The starting design was a nanobody modelled against acylphosphatase from Drosophilinae, where it sat on a largely helical surface using all three CDR loops and part of its framework. The structures described here were computed, and each change in binding was a prediction rather than a measurement.

Target sequence: MATVHSCEFEVFGKVQGVYFRRHAEMKAKTLGLRGWCMNTADGTVKGYIEGPRTELNLMKEWLRTTGSPASNIVKAEFSEDQEKREYGFKNFHIRPDEPKAKNRRPPNKQNRFGKYESNP

Starting design: EVQLVESGGGLVQPGGSLRLSCAASGFTYRILTMAWYRQAPGKGRELVAGIDNDGSAYYADSVKGRFTISRDNAKNTLYLQMNSLRPEDTAVYYCAARVLTSGYGTMEKHWGQGTLVTVSS

A model of the two together, with the target as the first chain:
Amino acid sequence: MATVHSCEFEVFGKVQGVYFRRHAEMKAKTLGLRGWCMNTADGTVKGYIEGPRTELNLMKEWLRTTGSPASNIVKAEFSEDQEKREYGFKNFHIRPDEPKAKNRRPPNKQNRFGKYESNP
Amino acid sequence: EVQLVESGGGLVQPGGSLRLSCAASGFTYRILTMAWYRQAPGKGRELVAGIDNDGSAYYADSVKGRFTISRDNAKNTLYLQMNSLRPEDTAVYYCAARVLTSGYGTMEKHWGQGTLVTVSS
């Protein structure tokens, strides 16, 4: 009766360009959790975590309250936990940044190019 | 091998406090997480609080602000400080530890024997 718990998350605040994803990866690996995270086009970090119930909840609390040393978390949102019989992932990894959507690109003004986000 | 021995349970009046201890022996450098669970009569076992080896903690909503989990790595001991106890906190409290034996997802879970907490006038 190996039950895997999972949820999706999104973290809001000063969470890009502050090594948040690398610290999330390290934390997830320490807790034995699997899944992924990525920078979104909206300046948040979203992802997916799966694993045993205690460790999943520890990760959720870290995502809500701690994050990386340079981060400043405003809030974290989580999907309802889901139960599965098997893991969907082999590890925890960082995905490439979400591409900018067309509607987030001003049609003409100040926000043309040069806004290259750093992944520190 | 990890061995877990709980102590500190007992009878207490509503509003009172208790401190549970769980002595772990064996190989503590391999302990990934520790937690307190509880099981009330006729109910399933529920997670109360958890802590990792960095000291980060999780609390169930029903106990936030009243219970504090902590860990003394030098003594290999897990604690649960329970304040403002209510009759609904009555349960057998179990210490649990999870160790990472290899790679991702390969973990062993160890349980203590449980200690009874009764909150009653």
């Amino acid at each position: 009766m190996a039950t895997v718990h999972s949820c999706e998350f999104e973290v809001f605040g000063k969470v890009q360009g502050v090594y948040f994803r690398r610290h999330a990866e390290m934390k997830a690996k320490t807790l034995g959790l699997r899944g992924w995270c990525m920078n979104t086009a909206d300046g948040t970090v979203k992802g997916y975590i799966e694993g045993p119930r205690t460790e999943l909840n520890l990760m959720k609390e870290w995502l809500r309250t701690t994050g990386s040393p340079a981060s400043n978390i405003v809030k974290a949102e989580f999907s309802e936990d889901q139960e599965k019989r098997e893991y969907g992932f082999k590890n925890f990894h960082i995905r490439p940044d979400e591409p900018k959507a067309k509607n987030r690109r001003p049609p003409n003004k100040q926000n043309r190019f040069g806004k290259y986000e750093s992944n520190p | 091998e990890v061995q877990l021995v709980e102590s500190g349970g007992g009878l207490v009046q509503p509003g009172g406090s208790l401190r549970l201890s769980c002595a772990a022996s064996g190989f503590t450098y391999r302990i990934l997480t520790m937690a307190w669970y509880r099981q009330a009569p006729g109910k399933g076992r529920e997670l109360v609080a958890g802590i990792d080896n960095d000291g980060s903690a999780y609390y169930a909503d029903s106990v936030k602000g009243r219970f504090t989990i902590s860990r003394d790595n030098a003594k290999n001991t897990l604690y649960l400080q329970m304040n403002s106890l209510r009759p609904e906190d009555t349960a057998v409290y179990y210490c649990a530890a999870r160790v990472l034996t290899s790679g991702y997802g390969t973990m062993e879970k160890h349980w203590g024997q449980g200690t009874l907490v009764t909150v009653s006038s």

Residues are numbered sequentially along each chain, not by an antibody convention. In CDR1, L32 rested on target T30, while T33 hydrogen-bonded to target E55 and lay against both it and L58. In CDR2, D52 and D54 formed salt bridges with target K27, and Y58 touched target N57. In CDR3, R98 paired with target E55 and, like M107, leaned on target P52, while Y104 reached target R34 and N91. The framework added a hydrogen bond from Y37 to target T54 and a contact between L47 and target R53. Each trial mutated the best design so far, called the incumbent, and was judged against it.

Trial 1 made R98K in CDR3, replacing the arginine that lay along target P52 and formed a salt bridge with E55. Predicted affinity decreased sharply, and the variant could not be placed on the target with confidence. Since lysine kept the positive charge, the site probably depended on arginine's longer reach or its flat guanidinium group, which can offer paired hydrogen bonds to a carboxylate.

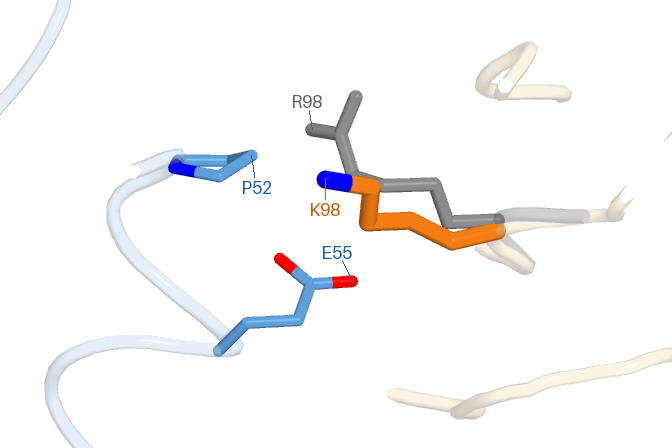
R98K beside target P52 and E55, with the old side chain in gray, the new one in orange and target residues in blue. Each close-up shows one of several predicted models, with close polar atoms joined by dashes; the text counts only contacts that most of the models share.

Trial 2 introduced Y104R, also in CDR3. The tyrosine had rested against target R34 and N91, with a backbone hydrogen bond to R34. Predicted binding was improved, and the variant became the incumbent. R104 had no stable partner on the target, but contacts appeared elsewhere: binder A35 met target T54, binder L47 met target N57, and binder R45 made a backbone hydrogen bond with target R53. Releasing the loop may have let the body of the nanobody settle closer to the helix.

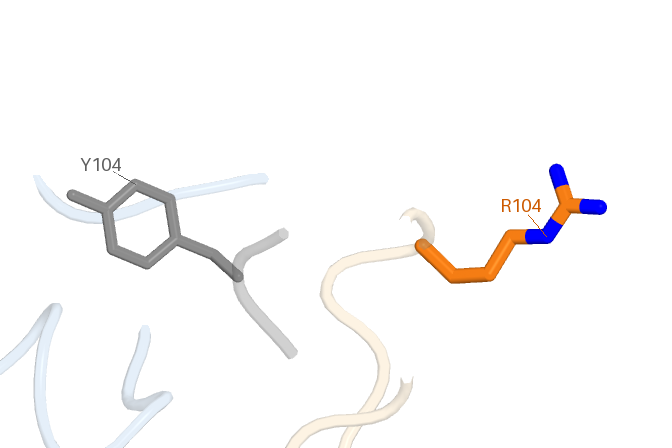
Y104R in the binder, with no target residue near enough to be drawn.

In trial 3, T33K replaced the CDR1 threonine that hydrogen-bonded to target E55 and touched L58. Predicted binding was much weaker, and no reliable pose emerged. Although a lysine might have paired with the glutamate, its long chain was probably a poor substitute for a compact residue at close range.

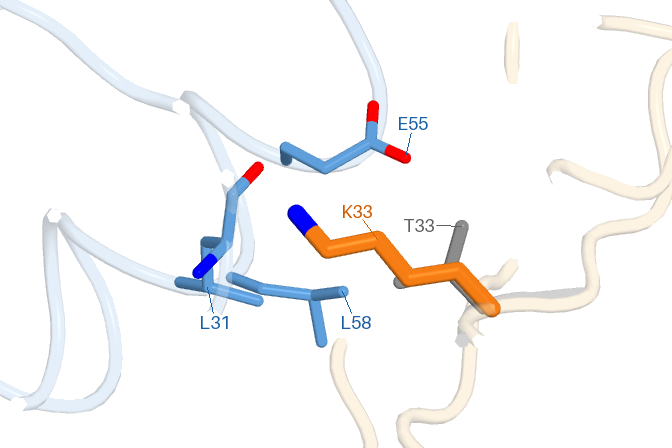
T33K with target L31, E55 and L58.

Trial 4 tested Y58T in CDR2, where the incumbent's tyrosine hydrogen-bonded to target N57 and lay across N57 and L58. The mutation was predicted to diminish binding greatly and left the binder's placement uncertain. Threonine retained a hydroxyl but presumably lacked the reach and surface of the ring.

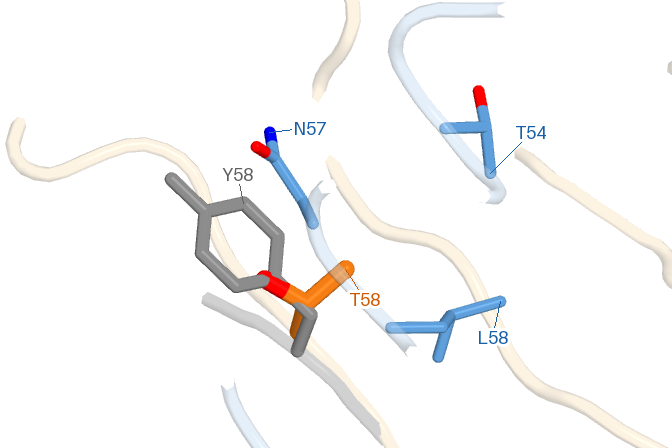
Y58T near target T54, N57 and L58.

Trial 5, M107F, altered a CDR3 methionine that in the incumbent rested on target L31 and G32. Predicted binding was essentially unchanged, and the mutation was not carried forward. Phenylalanine touched the same residues, suggesting that either hydrophobic side chain could cover this patch.

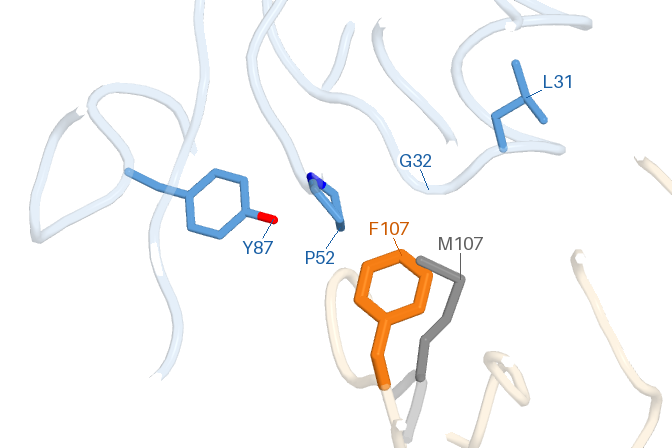
M107F among target L31, G32, P52 and Y87.

Trial 6 made G50N at a CDR2 glycine that only grazed target T54 and L58. Predicted affinity decreased steeply, with no dependable model of the complex. The glycine's likely contribution was to leave room for the target helix, which an added side chain could obstruct.

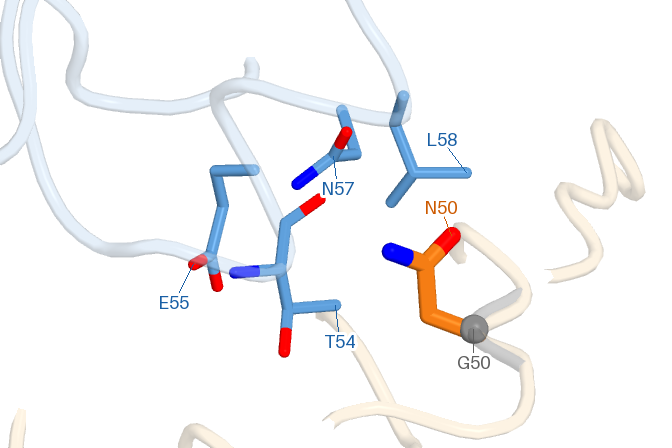
G50N facing target T54, E55, N57 and L58.

Trial 7 introduced T33S at the threonine that engaged target E55 and L58. Predicted binding was greatly reduced, and the pose was again uncertain. Serine kept the hydroxyl and lacked only a methyl group, so that methyl probably mattered, either by filling space against the target or by holding the hydroxyl toward E55.

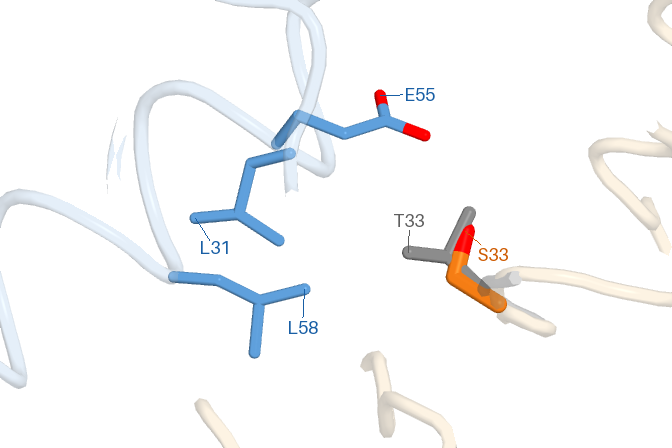
T33S alongside target L31, E55 and L58.

In trial 8, A57T changed a CDR2 alanine in glancing contact with target L58 and E61. Predicted affinity increased, and the mutation joined Y104R in the incumbent. The threonine touched the same residues just as lightly, so the contacts did not explain the gain. A β-branched residue may have steadied the local strand.

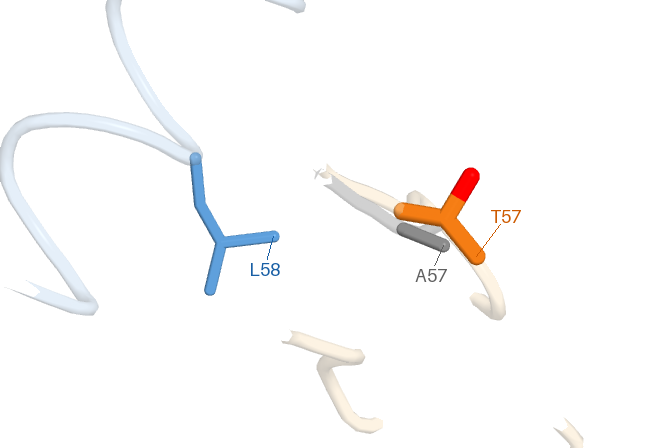
A57T next to target L58.

Trial 9 tested T33F, putting an aromatic ring in place of the threonine that bonded to target E55 and lay against L58. The mutation was predicted to diminish binding severely, and no trustworthy pose was found. Phenylalanine removed the hydroxyl and added considerable bulk. Together with the lysine and serine variants, this suggested a site matched to both the shape and the hydrogen bonding of threonine.

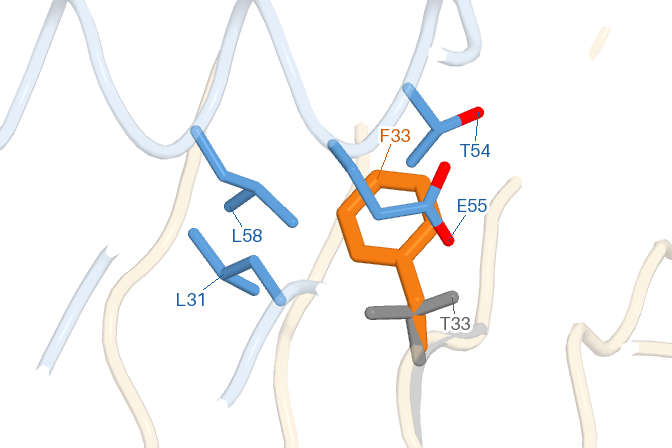
T33F with target L31, T54, E55 and L58.

Trial 10 applied R98K to the incumbent carrying Y104R and A57T, in which the arginine still touched target P52 and paired with E55. Predicted binding was far weaker, and the lysine's contacts could not be assigned reliably. As in trial 1, charge alone appeared insufficient.

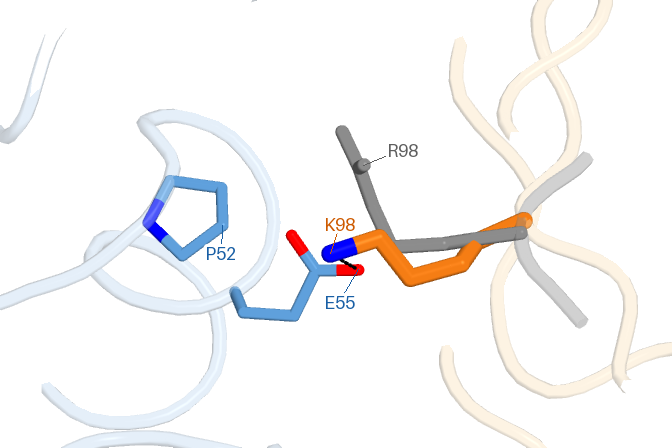
R98K near target P52 and E55.

Trial 11 made S56F at a CDR2 serine that hydrogen-bonded to target K27. The mutation was predicted to boost binding and was carried forward. The new ring lay against target L58, E61 and W62, while the salt bridge from binder D54 to target K27 disappeared. Covering the leucine, the tryptophan and the aliphatic part of the glutamate plausibly outweighed the lost polar interactions, which often contribute little when exposed to water.

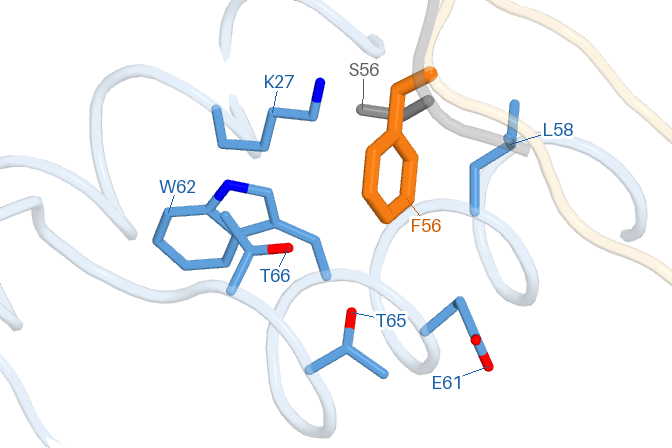
S56F amid target K27, L58, E61, W62, T65 and T66.

In trial 12, Y58N replaced the tyrosine lying across target N57 and L58. Predicted affinity decreased greatly. The asparagine touched only N57 and the binder shifted, so that F56 lost target L58 while D54 regained its salt bridge with target K27. The tyrosine therefore seemed to support the placement of the neighbouring phenylalanine as well as making its own contacts.

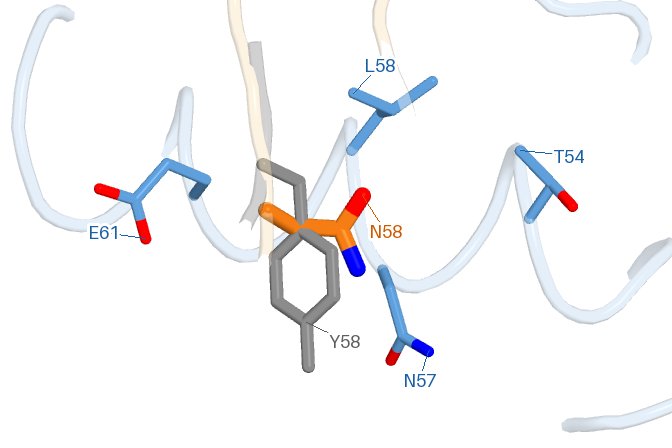
Y58N beside target T54, N57, L58 and E61.

Trial 13 tried Y58V at the same tyrosine over target N57 and L58. Predicted binding was reduced, though less drastically than with asparagine. Valine kept both partners, but binder L47 lost contact with target R53. A nonpolar side chain apparently preserved more of the packing than the small polar threonine or asparagine, without matching the broad aromatic ring.

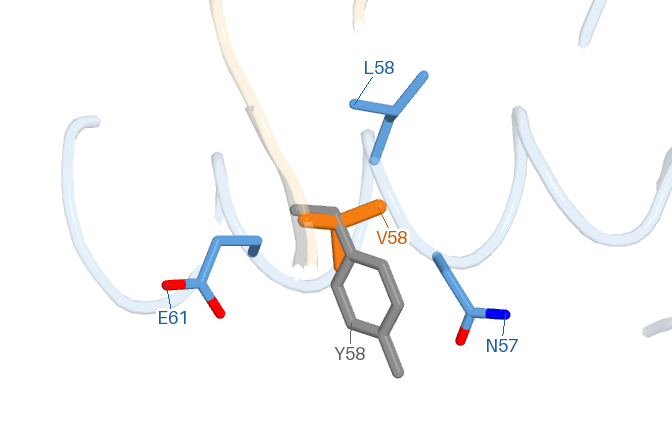
Y58V with target N57, L58 and E61.

Trial 14 introduced F56R where the phenylalanine covered target L58, E61 and W62. Predicted binding was much weaker. The arginine instead touched and hydrogen-bonded to target T66, binder Y58 lost target L58, and the bridge between binder D54 and target K27 returned. These polar gains probably could not repay the loss of hydrophobic packing around L58.

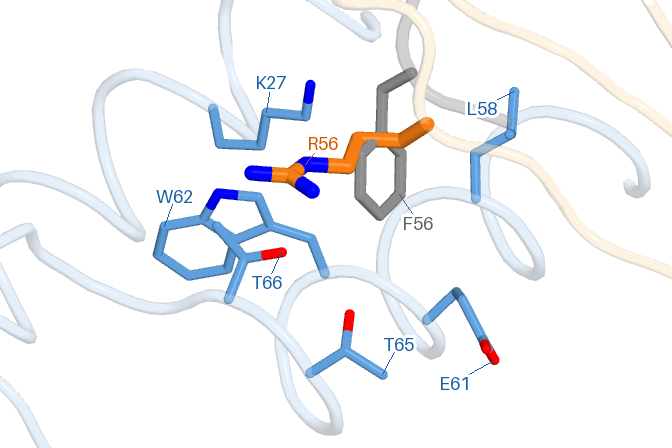
F56R among target K27, L58, E61, W62, T65 and T66.

Trial 15 made R98K in the incumbent that now included S56F, with the arginine still against target P52 and bridged to E55. Predicted binding was sharply reduced, and the complex could not be modelled confidently. The added packing in CDR2 did not appear to make this arginine any more replaceable.

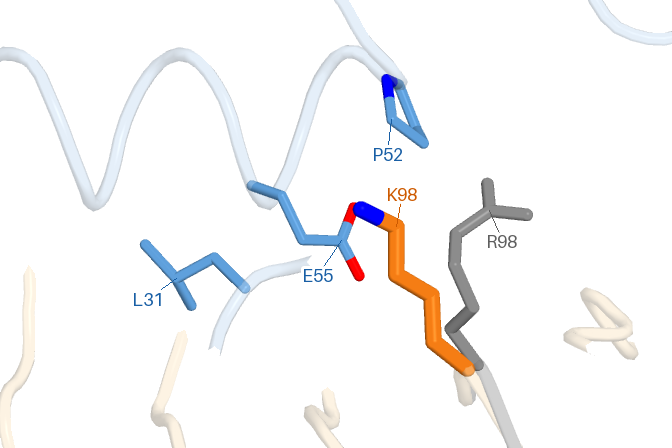
R98K alongside target L31, P52 and E55.

The best design of the series carried S56F, A57T and Y104R. Its predicted binding was far stronger than that of the starting design, and its interface was modelled with confidence.

Final design: EVQLVESGGGLVQPGGSLRLSCAASGFTYRILTMAWYRQAPGKGRELVAGIDNDGFTYYADSVKGRFTISRDNAKNTLYLQMNSLRPEDTAVYYCAARVLTSGRGTMEKHWGQGTLVTVSS

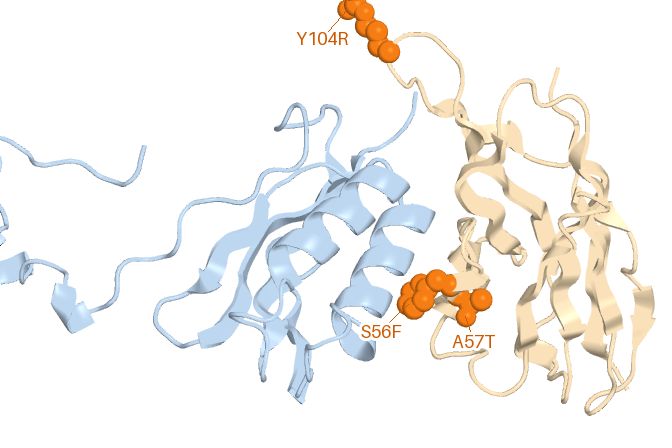
The whole final complex, with the target in pale blue, the binder in pale orange and the side chains that differ from the start as orange spheres.

Taken together, the predictions favored a binder that held target E55 precisely and covered the nonpolar surface around target L58. The first role fell to threonine at binder position 33 and arginine at 98, where even serine and lysine, respectively, were poor substitutes. The second was best served by aromatic side chains, with F56 over target L58, E61 and W62 and Y58 over target N57 and L58. Binder A35, Y37, R45 and L47 lined target R53, T54 and N57, and binder D52 kept its salt bridge with target K27, although none of these was varied. Also untested was binder K64, which lay near the like charge of target R64.

Elsewhere on the binder, the predictions preferred glycine to asparagine at 50, threonine to alanine at 57 and arginine to tyrosine at 104, all with little or no direct contact, and accepted either methionine or phenylalanine at 107. They argued against enlarging or trimming T33, relying on charge alone at 98, shrinking Y58, or giving up the aromatic packing at 56 in exchange for polar contacts.